# Side-chain replacements in a minibinder against a gamma-glutamylcyclotransferase family protein

The target was a gamma-glutamylcyclotransferase family protein, or possibly one domain of it, from Sulfurovum sp. enrichment culture clone C5.

Target sequence: MQQIFVYGTLKRGFCNESYLKNTTFIDRAITVDKYPMILKYQAFPHLINVKGKGHHIKGEVYDIDDEVLLSLDLLEGYPEHYDRNYIDVKLANGVIKKVMVYFCNDCRDYKKYEMISEFKNWLDED

Starting binder, 63 residues: NKKEEEIIDFLKEVQSRAKDLIKKVEEAKKAGENAKKLIKKVLRALKQHLKNFKFFVKWILKQ

Folding the sequences together gives this model.
Amino acid sequence: MQQIFVYGTLKRGFCNESYLKNTTFIDRAITVDKYPMILKYQAFPHLINVKGKGHHIKGEVYDIDDEVLLSLDLLEGYPEHYDRNYIDVKLANGVIKKVMVYFCNDCRDYKKYEMISEFKNWLDED
Amino acid sequence: NKKEEEIIDFLKEVQSRAKDLIKKVEEAKKAGENAKKLIKKVLRALKQHLKNFKFFVKWILKQ
């Protein structure tokens, strides 16, 4: 079991939430450090591993096993398209935890996109 | 034209994702692992990438 911070389509109420349906939701969280998060095509959030740039990122923390981690790695394309690293997040209850997070490897031109602090997805299910 | 180039580029990304996923299944088979469970997870991931492509095509054609 390990803890993961999710900030995009894996969040509760978003299109990939079912990947986490049999896991334990821990709390809402915000990153202790700033990171760039871009929104491609008004729908696809990508987090960039450039500490100190961008915003404090809002998201959610879940407790996951190796089976769920494998499913997420396949979805995210780890290690070919996304990387994983550990960061500090502050939970809504004030506790600071070191958790795993996915970072986009191939978003070198992130500066040309709008930077956001929280992903709010309005994707049409159709 | 420009829209067609973007559609092709996105589709090439989907192709790249599919190739990487196939490679993971092949590696599991060579290691003697149960590939049936892995193939289900691969299918789920591919479905999501195709859904994203469908959304992108709708979006770009409206621009």

The target site included a helical stretch carrying Glu67, Leu70 and Leu74, an adjoining loop with Glu80 and His81, and an aromatic patch around Tyr41 and Phe44. The binder met it with two helices. All structures and changes in binding came from calculation, not experiment. Each variant was built on and compared with the best design so far, called the template.

## 1. Lys37Leu

Lys37Leu left predicted affinity about the same, and the template was retained. The lysine, on binder helix 2, had only grazed target Glu67, and leucine made no lasting contact, consistent with a peripheral position.

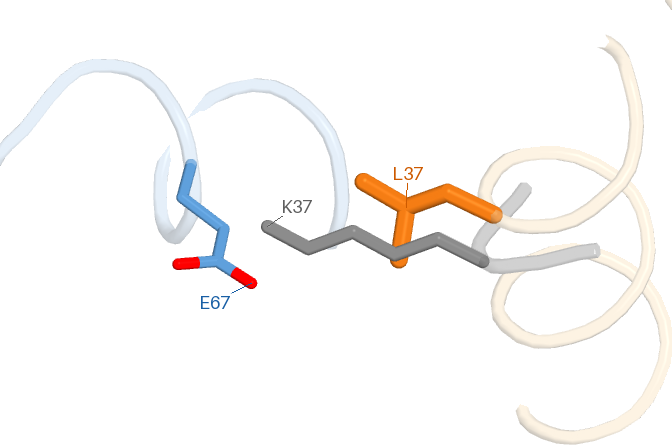
Lys37Leu near target Glu67, with the old side chain in gray, the new one in orange and target residues in blue. Only one of the repeated predictions is pictured each time, with dashes for its possible hydrogen bonds; the text goes by what most predictions agree on, which may be fewer bonds.

## 2. Arg17Lys

Arg17Lys gave a predicted loss and was discarded. On helix 1, arginine had lain against target His81 and hydrogen-bonded to the backbone of target Glu76. Lysine kept only the packing, suggesting that positive charge could not substitute for the reach and hydrogen-bonding geometry of the guanidinium group.

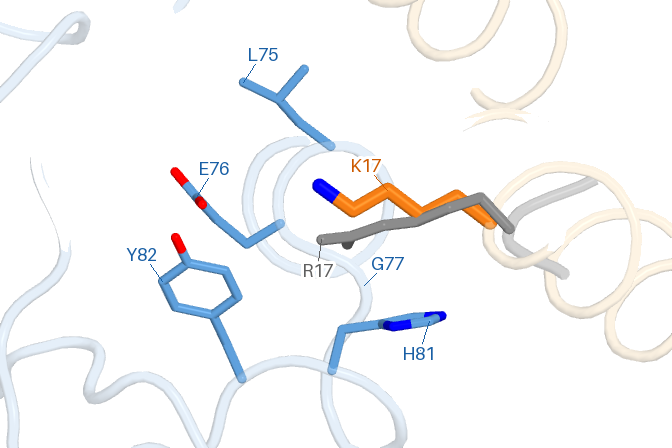
Arg17Lys with target Leu75, Glu76, His81 and Tyr82.

## 3. Lys51Val

The calculation disfavored Lys51Val, which was dropped. Neither side chain at this helix 2 position contacted the target consistently, and binder Lys58 even gained a salt bridge to target Asp126. The contacts did not explain the result, although valine's low helix propensity may have contributed.

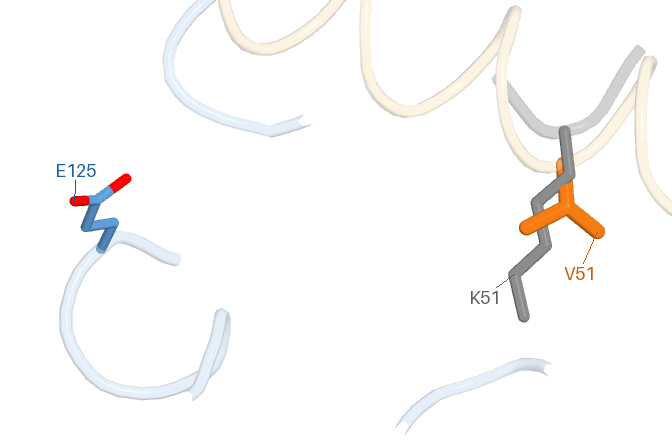
Lys51Val with target Glu125.

## 4. Lys24Ile/Asn52Met

Lys24Ile/Asn52Met ranked worse and was not kept. On helix 1, isoleucine preserved the lysine's packing on target Leu74 but lost its salt bridge to Glu80 and hydrogen bond to the Tyr78 backbone. On helix 2, methionine rested on target Phe44, as asparagine had.

Binder Leu21 also lost contact with target Leu74, while new hydrogen bonds formed to target Tyr41 and the Cys15 backbone. Removing the lysine's polar contacts was a plausible cause, but neither replacement was tested alone.

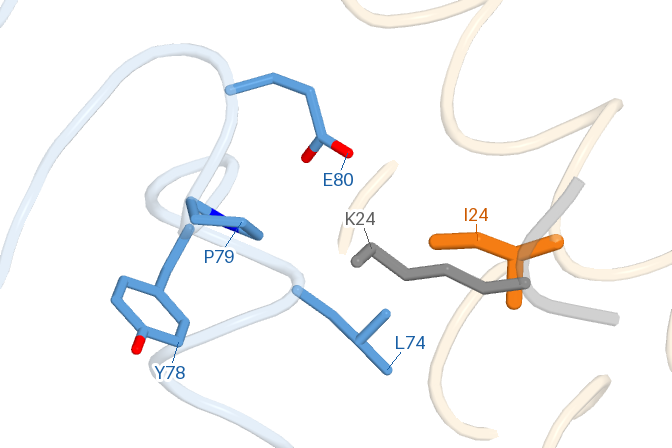
Lys24Ile with target Leu74, Tyr78, Pro79 and Glu80.

## 5. Ser16Pro

Predicted affinity was lower with Ser16Pro, so serine stayed. Proline pressed against target His81, which serine had only brushed, and binder Glu13 gained a salt bridge to target Lys40. However, binder Lys24 lost its bond to the target Tyr78 backbone. Lacking an amide hydrogen, proline may have distorted helix 1.

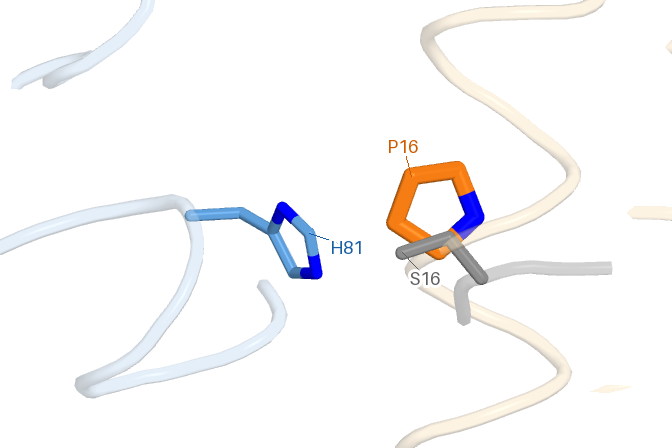
Ser16Pro beside target His81.

## 6. Leu21Ile/Ala45Ser

Leu21Ile/Ala45Ser produced a large predicted loss and was rejected. Both original residues, one from each helix, had packed against target Leu74. The variant could not be placed reliably on the target, so its contacts were unknown. Beta-branching at position 21, a hydroxyl at 45, or both may have disturbed this hydrophobic cluster.

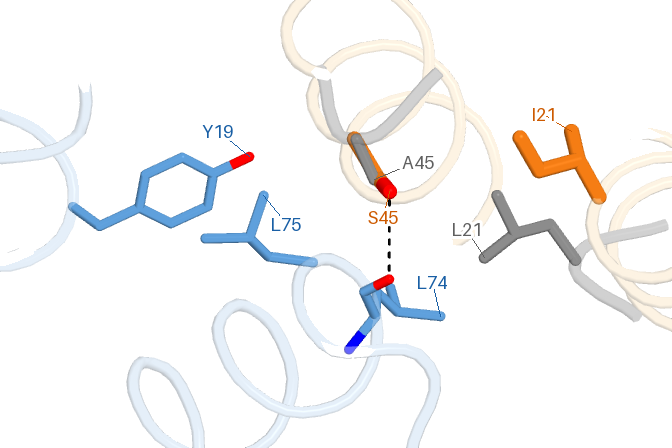
Leu21Ile/Ala45Ser with target Tyr19, Leu74 and Leu75.

## 7. Phe56Tyr

Phe56Tyr yielded a predicted gain and entered the template. On helix 2, phenylalanine had packed against target Tyr41. Tyrosine kept that contact, extended it to Ala43 and Phe44, and hydrogen-bonded to the Tyr41 backbone. The hydroxyl probably helped by anchoring the ring to the target's main chain.

Other contacts shifted too. Binder Asp9 reached target Tyr41, and binder Gln48 engaged target Tyr19 and the Cys15 backbone. Binder Asn52 left target Phe44, and binder Arg44 lost a hydrogen bond to target Ser18.

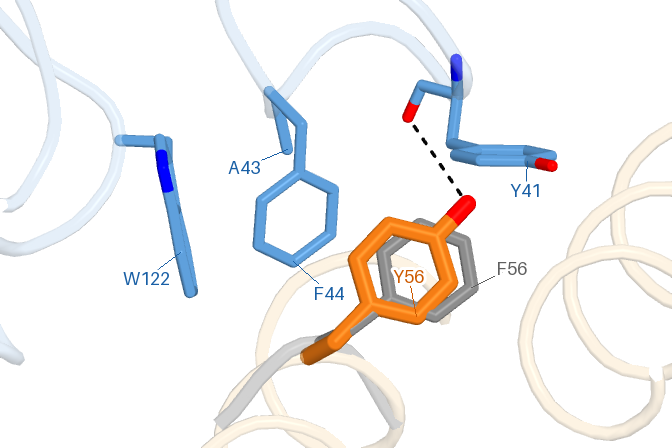
Phe56Tyr with target Tyr41, Ala43, Phe44 and Trp122, the old binder laid onto the new pose.

## 8. Glu13Arg/Lys24Gly

Glu13Arg/Lys24Gly ranked far worse and was set aside. Glu13, on helix 1, had lightly touched target Tyr41, whereas Lys24 had engaged target Leu74, Tyr78 and Glu80. No dependable model of the complex emerged. Glycine removed the lysine's side chain and may have loosened the helix, but its effect could not be separated from the charge reversal at position 13.

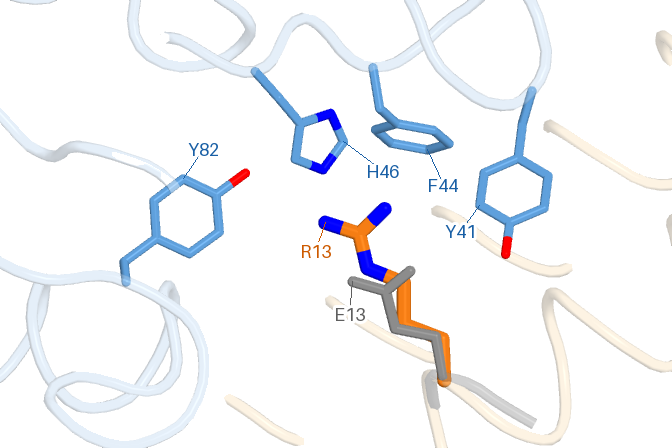
Glu13Arg with target Tyr41, Phe44, His46 and Tyr82.

## 9. Phe10Tyr

Phe10Tyr was predicted to be helpful and was carried forward alongside Tyr56. Both rings at this helix 1 position lay against target Tyr41 and Phe44, and no new hydrogen bond appeared, so the contacts left the gain unexplained. A hydroxyl might have suited a partly exposed edge of the aromatic patch.

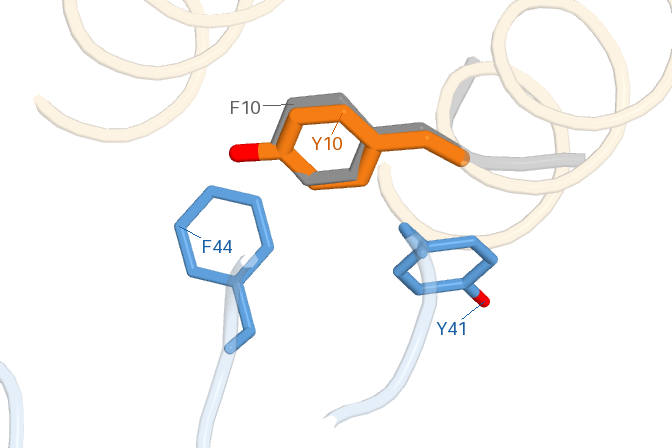
Phe10Tyr against target Tyr41 and Phe44.

## 10. Lys41Leu

Lys41Leu was predicted to be harmless but offered no advantage, and the template stood. Leucine preserved this helix 2 residue's packing on target Leu70 and Leu74 while giving up a salt bridge to Glu67 and a hydrogen bond to Ser71. Those polar contacts may have added little in competition with water, or leucine's hydrophobicity may have compensated.

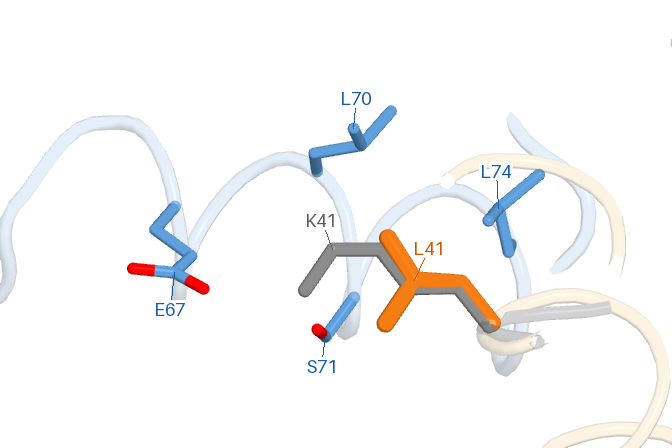
Lys41Leu with target Glu67, Leu70, Ser71 and Leu74.

## 11. Glu13Leu

A predicted loss followed Glu13Leu, which was not adopted. In this template the glutamate rested on target Tyr41, which leucine scarcely reached. Binder Tyr10 also lost contact with that ring, and binder Val42 with target Leu74. Binder Arg17 gained packing on target Glu76 but lost a hydrogen bond to the Leu75 backbone. The replacement appeared to unsettle contacts well beyond its own position.

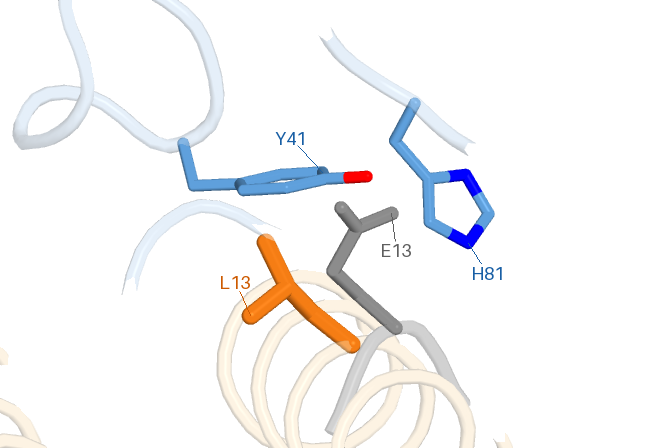
Glu13Leu with target Tyr41 and His81.

## 12. Trp59Met

Trp59Met lowered predicted affinity, and tryptophan was retained. Near the end of helix 2, its broad indole ring had covered target Gln42, Ala43 and Trp122. Methionine only skimmed Ala43 and was probably too slender to fill the space. Binder Glu6 and Tyr56 also lost packing on target Tyr41 and Phe44, respectively, and binder Arg17 lost its bond to the target Leu75 backbone.

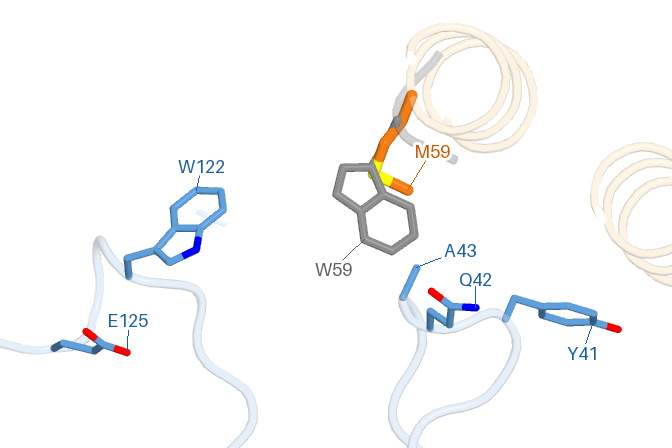
Trp59Met with target Tyr41, Gln42, Ala43, Trp122 and Glu125.

## 13. Gln48Ala

The calculation strongly disfavored Gln48Ala, and it was discarded. From the middle of helix 2, glutamine had hydrogen-bonded to target Asn16 and the Cys15 backbone while packing against Asn16, Tyr19 and Leu75. Alanine kept only faint contact with Asn16 and Leu75.

Binder Arg44 regained a bond to target Ser18, but binder Glu6 lost contacts with target Tyr41 and Gln42, and binder Arg17 its bond to the target Leu75 backbone. Glutamine's length and amide group together seemed to anchor the interface.

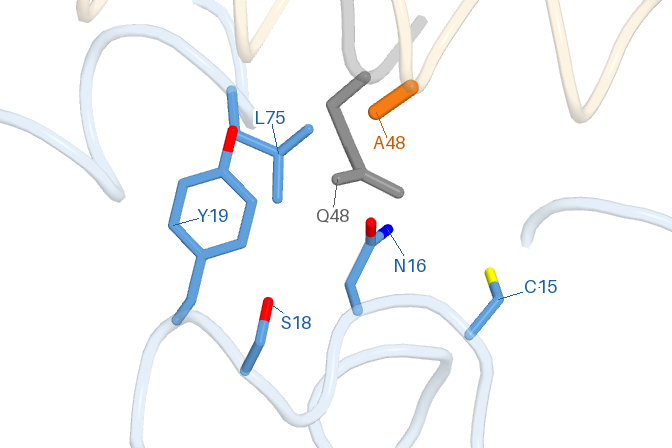
Gln48Ala with target Cys15, Asn16, Ser18, Tyr19 and Leu75.

## 14. Tyr10Ile/Leu21Tyr

Tyr10Ile/Leu21Tyr ranked below the template and was dropped. Ile10 still touched target Tyr41 and Phe44, and Tyr21 kept the packing on target Leu74 while adding a hydrogen bond to its backbone. Binder Glu6 lost its bond to target Gln42. These contacts did not clearly account for the outcome. Removing the ring at position 10 or adding bulk at 21 could have been responsible.

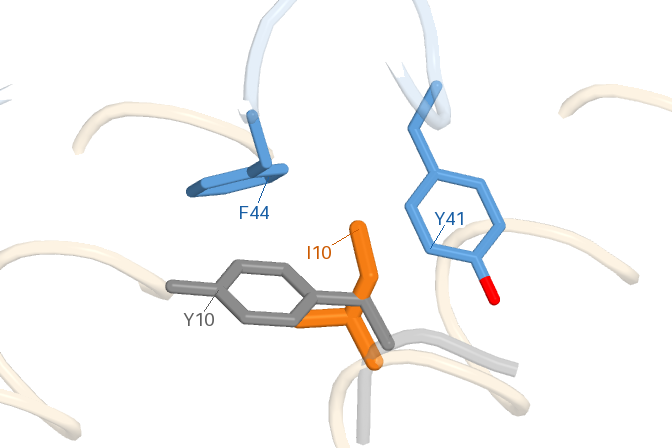
Tyr10Ile against target Tyr41 and Phe44.

## 15. Glu13Ile

Glu13Ile was predicted to be harmful, so glutamate remained. Isoleucine packed on target Phe44 as well as Tyr41, and binder Lys41 gained packing on target Glu67. Yet binder Tyr10 lost contact with target Tyr41, and binder Arg17 lost its bonds to the target Leu75 and Glu76 backbone. As with leucine, a branched hydrophobic residue here seemed to disturb its neighbors on helix 1.

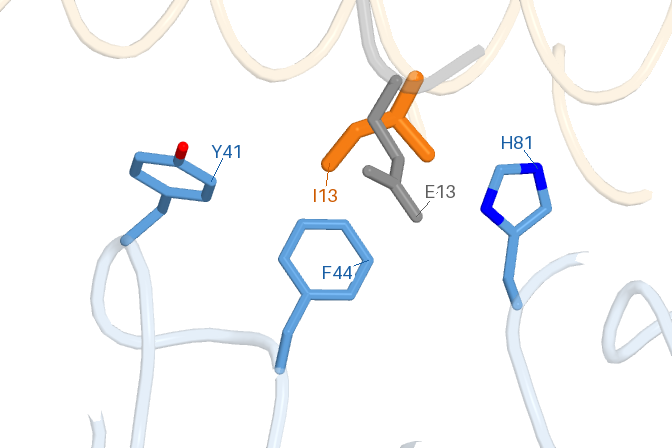
Glu13Ile with target Tyr41, Phe44 and His81.

## 16. Glu6Leu/Asn52Ile

Predicted affinity was higher with Glu6Leu/Asn52Ile, which became the template. Early in helix 1, leucine kept the glutamate's packing on target Gln42 but lost the hydrogen bond to it and the contact with Tyr41. Ile52 stayed against target Cys15 and exchanged a hydrogen bond to Asn16 for packing on Phe44. Binder Gln48 lost packing on target Asn16 and Tyr19 but kept its hydrogen bonds.

Burial of nonpolar surface may have outweighed the lost bonds, although neither replacement could be credited alone. Methionine at position 52 had also touched target Phe44 in variant 4, which ranked worse.

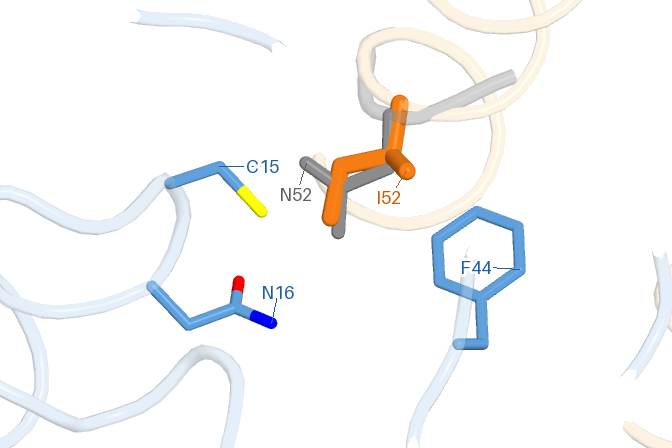
Asn52Ile with target Cys15, Asn16 and Phe44.

## Final design and preferences of the target

The best design carried Glu6Leu/Phe10Tyr/Asn52Ile/Phe56Tyr. It ranked far better than the starting binder, and its interface was modelled with confidence.

Final binder: NKKEELIIDYLKEVQSRAKDLIKKVEEAKKAGENAKKLIKKVLRALKQHLKIFKFYVKWILKQ

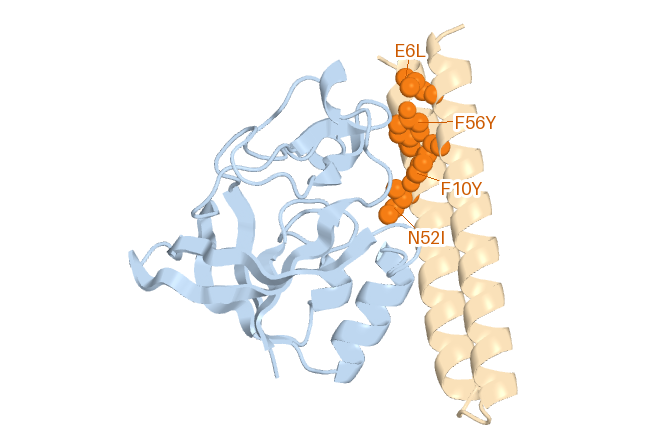
The final complex, with the target in pale blue, the binder in pale orange and side chains that differ from the start as orange spheres.

Around target Tyr41 to Phe44, the predictions favored large aromatic side chains: tyrosine at binder positions 10 and 56, and tryptophan at 59. Nonpolar Leu6 and Ile52 were favored as a pair. Toward the target backbone, they favored long hydrogen-bonding side chains, namely binder Gln48 at target Cys15 and binder Arg17 at target Leu75 and Glu76.

Target Leu74 was surrounded by binder Leu21, Leu38, Val42 and Ala45, with binder Lys24 also reaching target Glu80. Changing positions 21, 24 or 45 was disfavored, though only in paired replacements. Binder positions 37 and 41 tolerated leucine without predicted benefit.

The predictions argued against shortening Gln48 or Arg17, shrinking Trp59, replacing Glu13 with branched hydrophobic residues, and placing proline at 16 or valine at 51 in the binder's helices. Overall, they favored aromatic packing combined with well-placed hydrogen bonds to the target's main chain.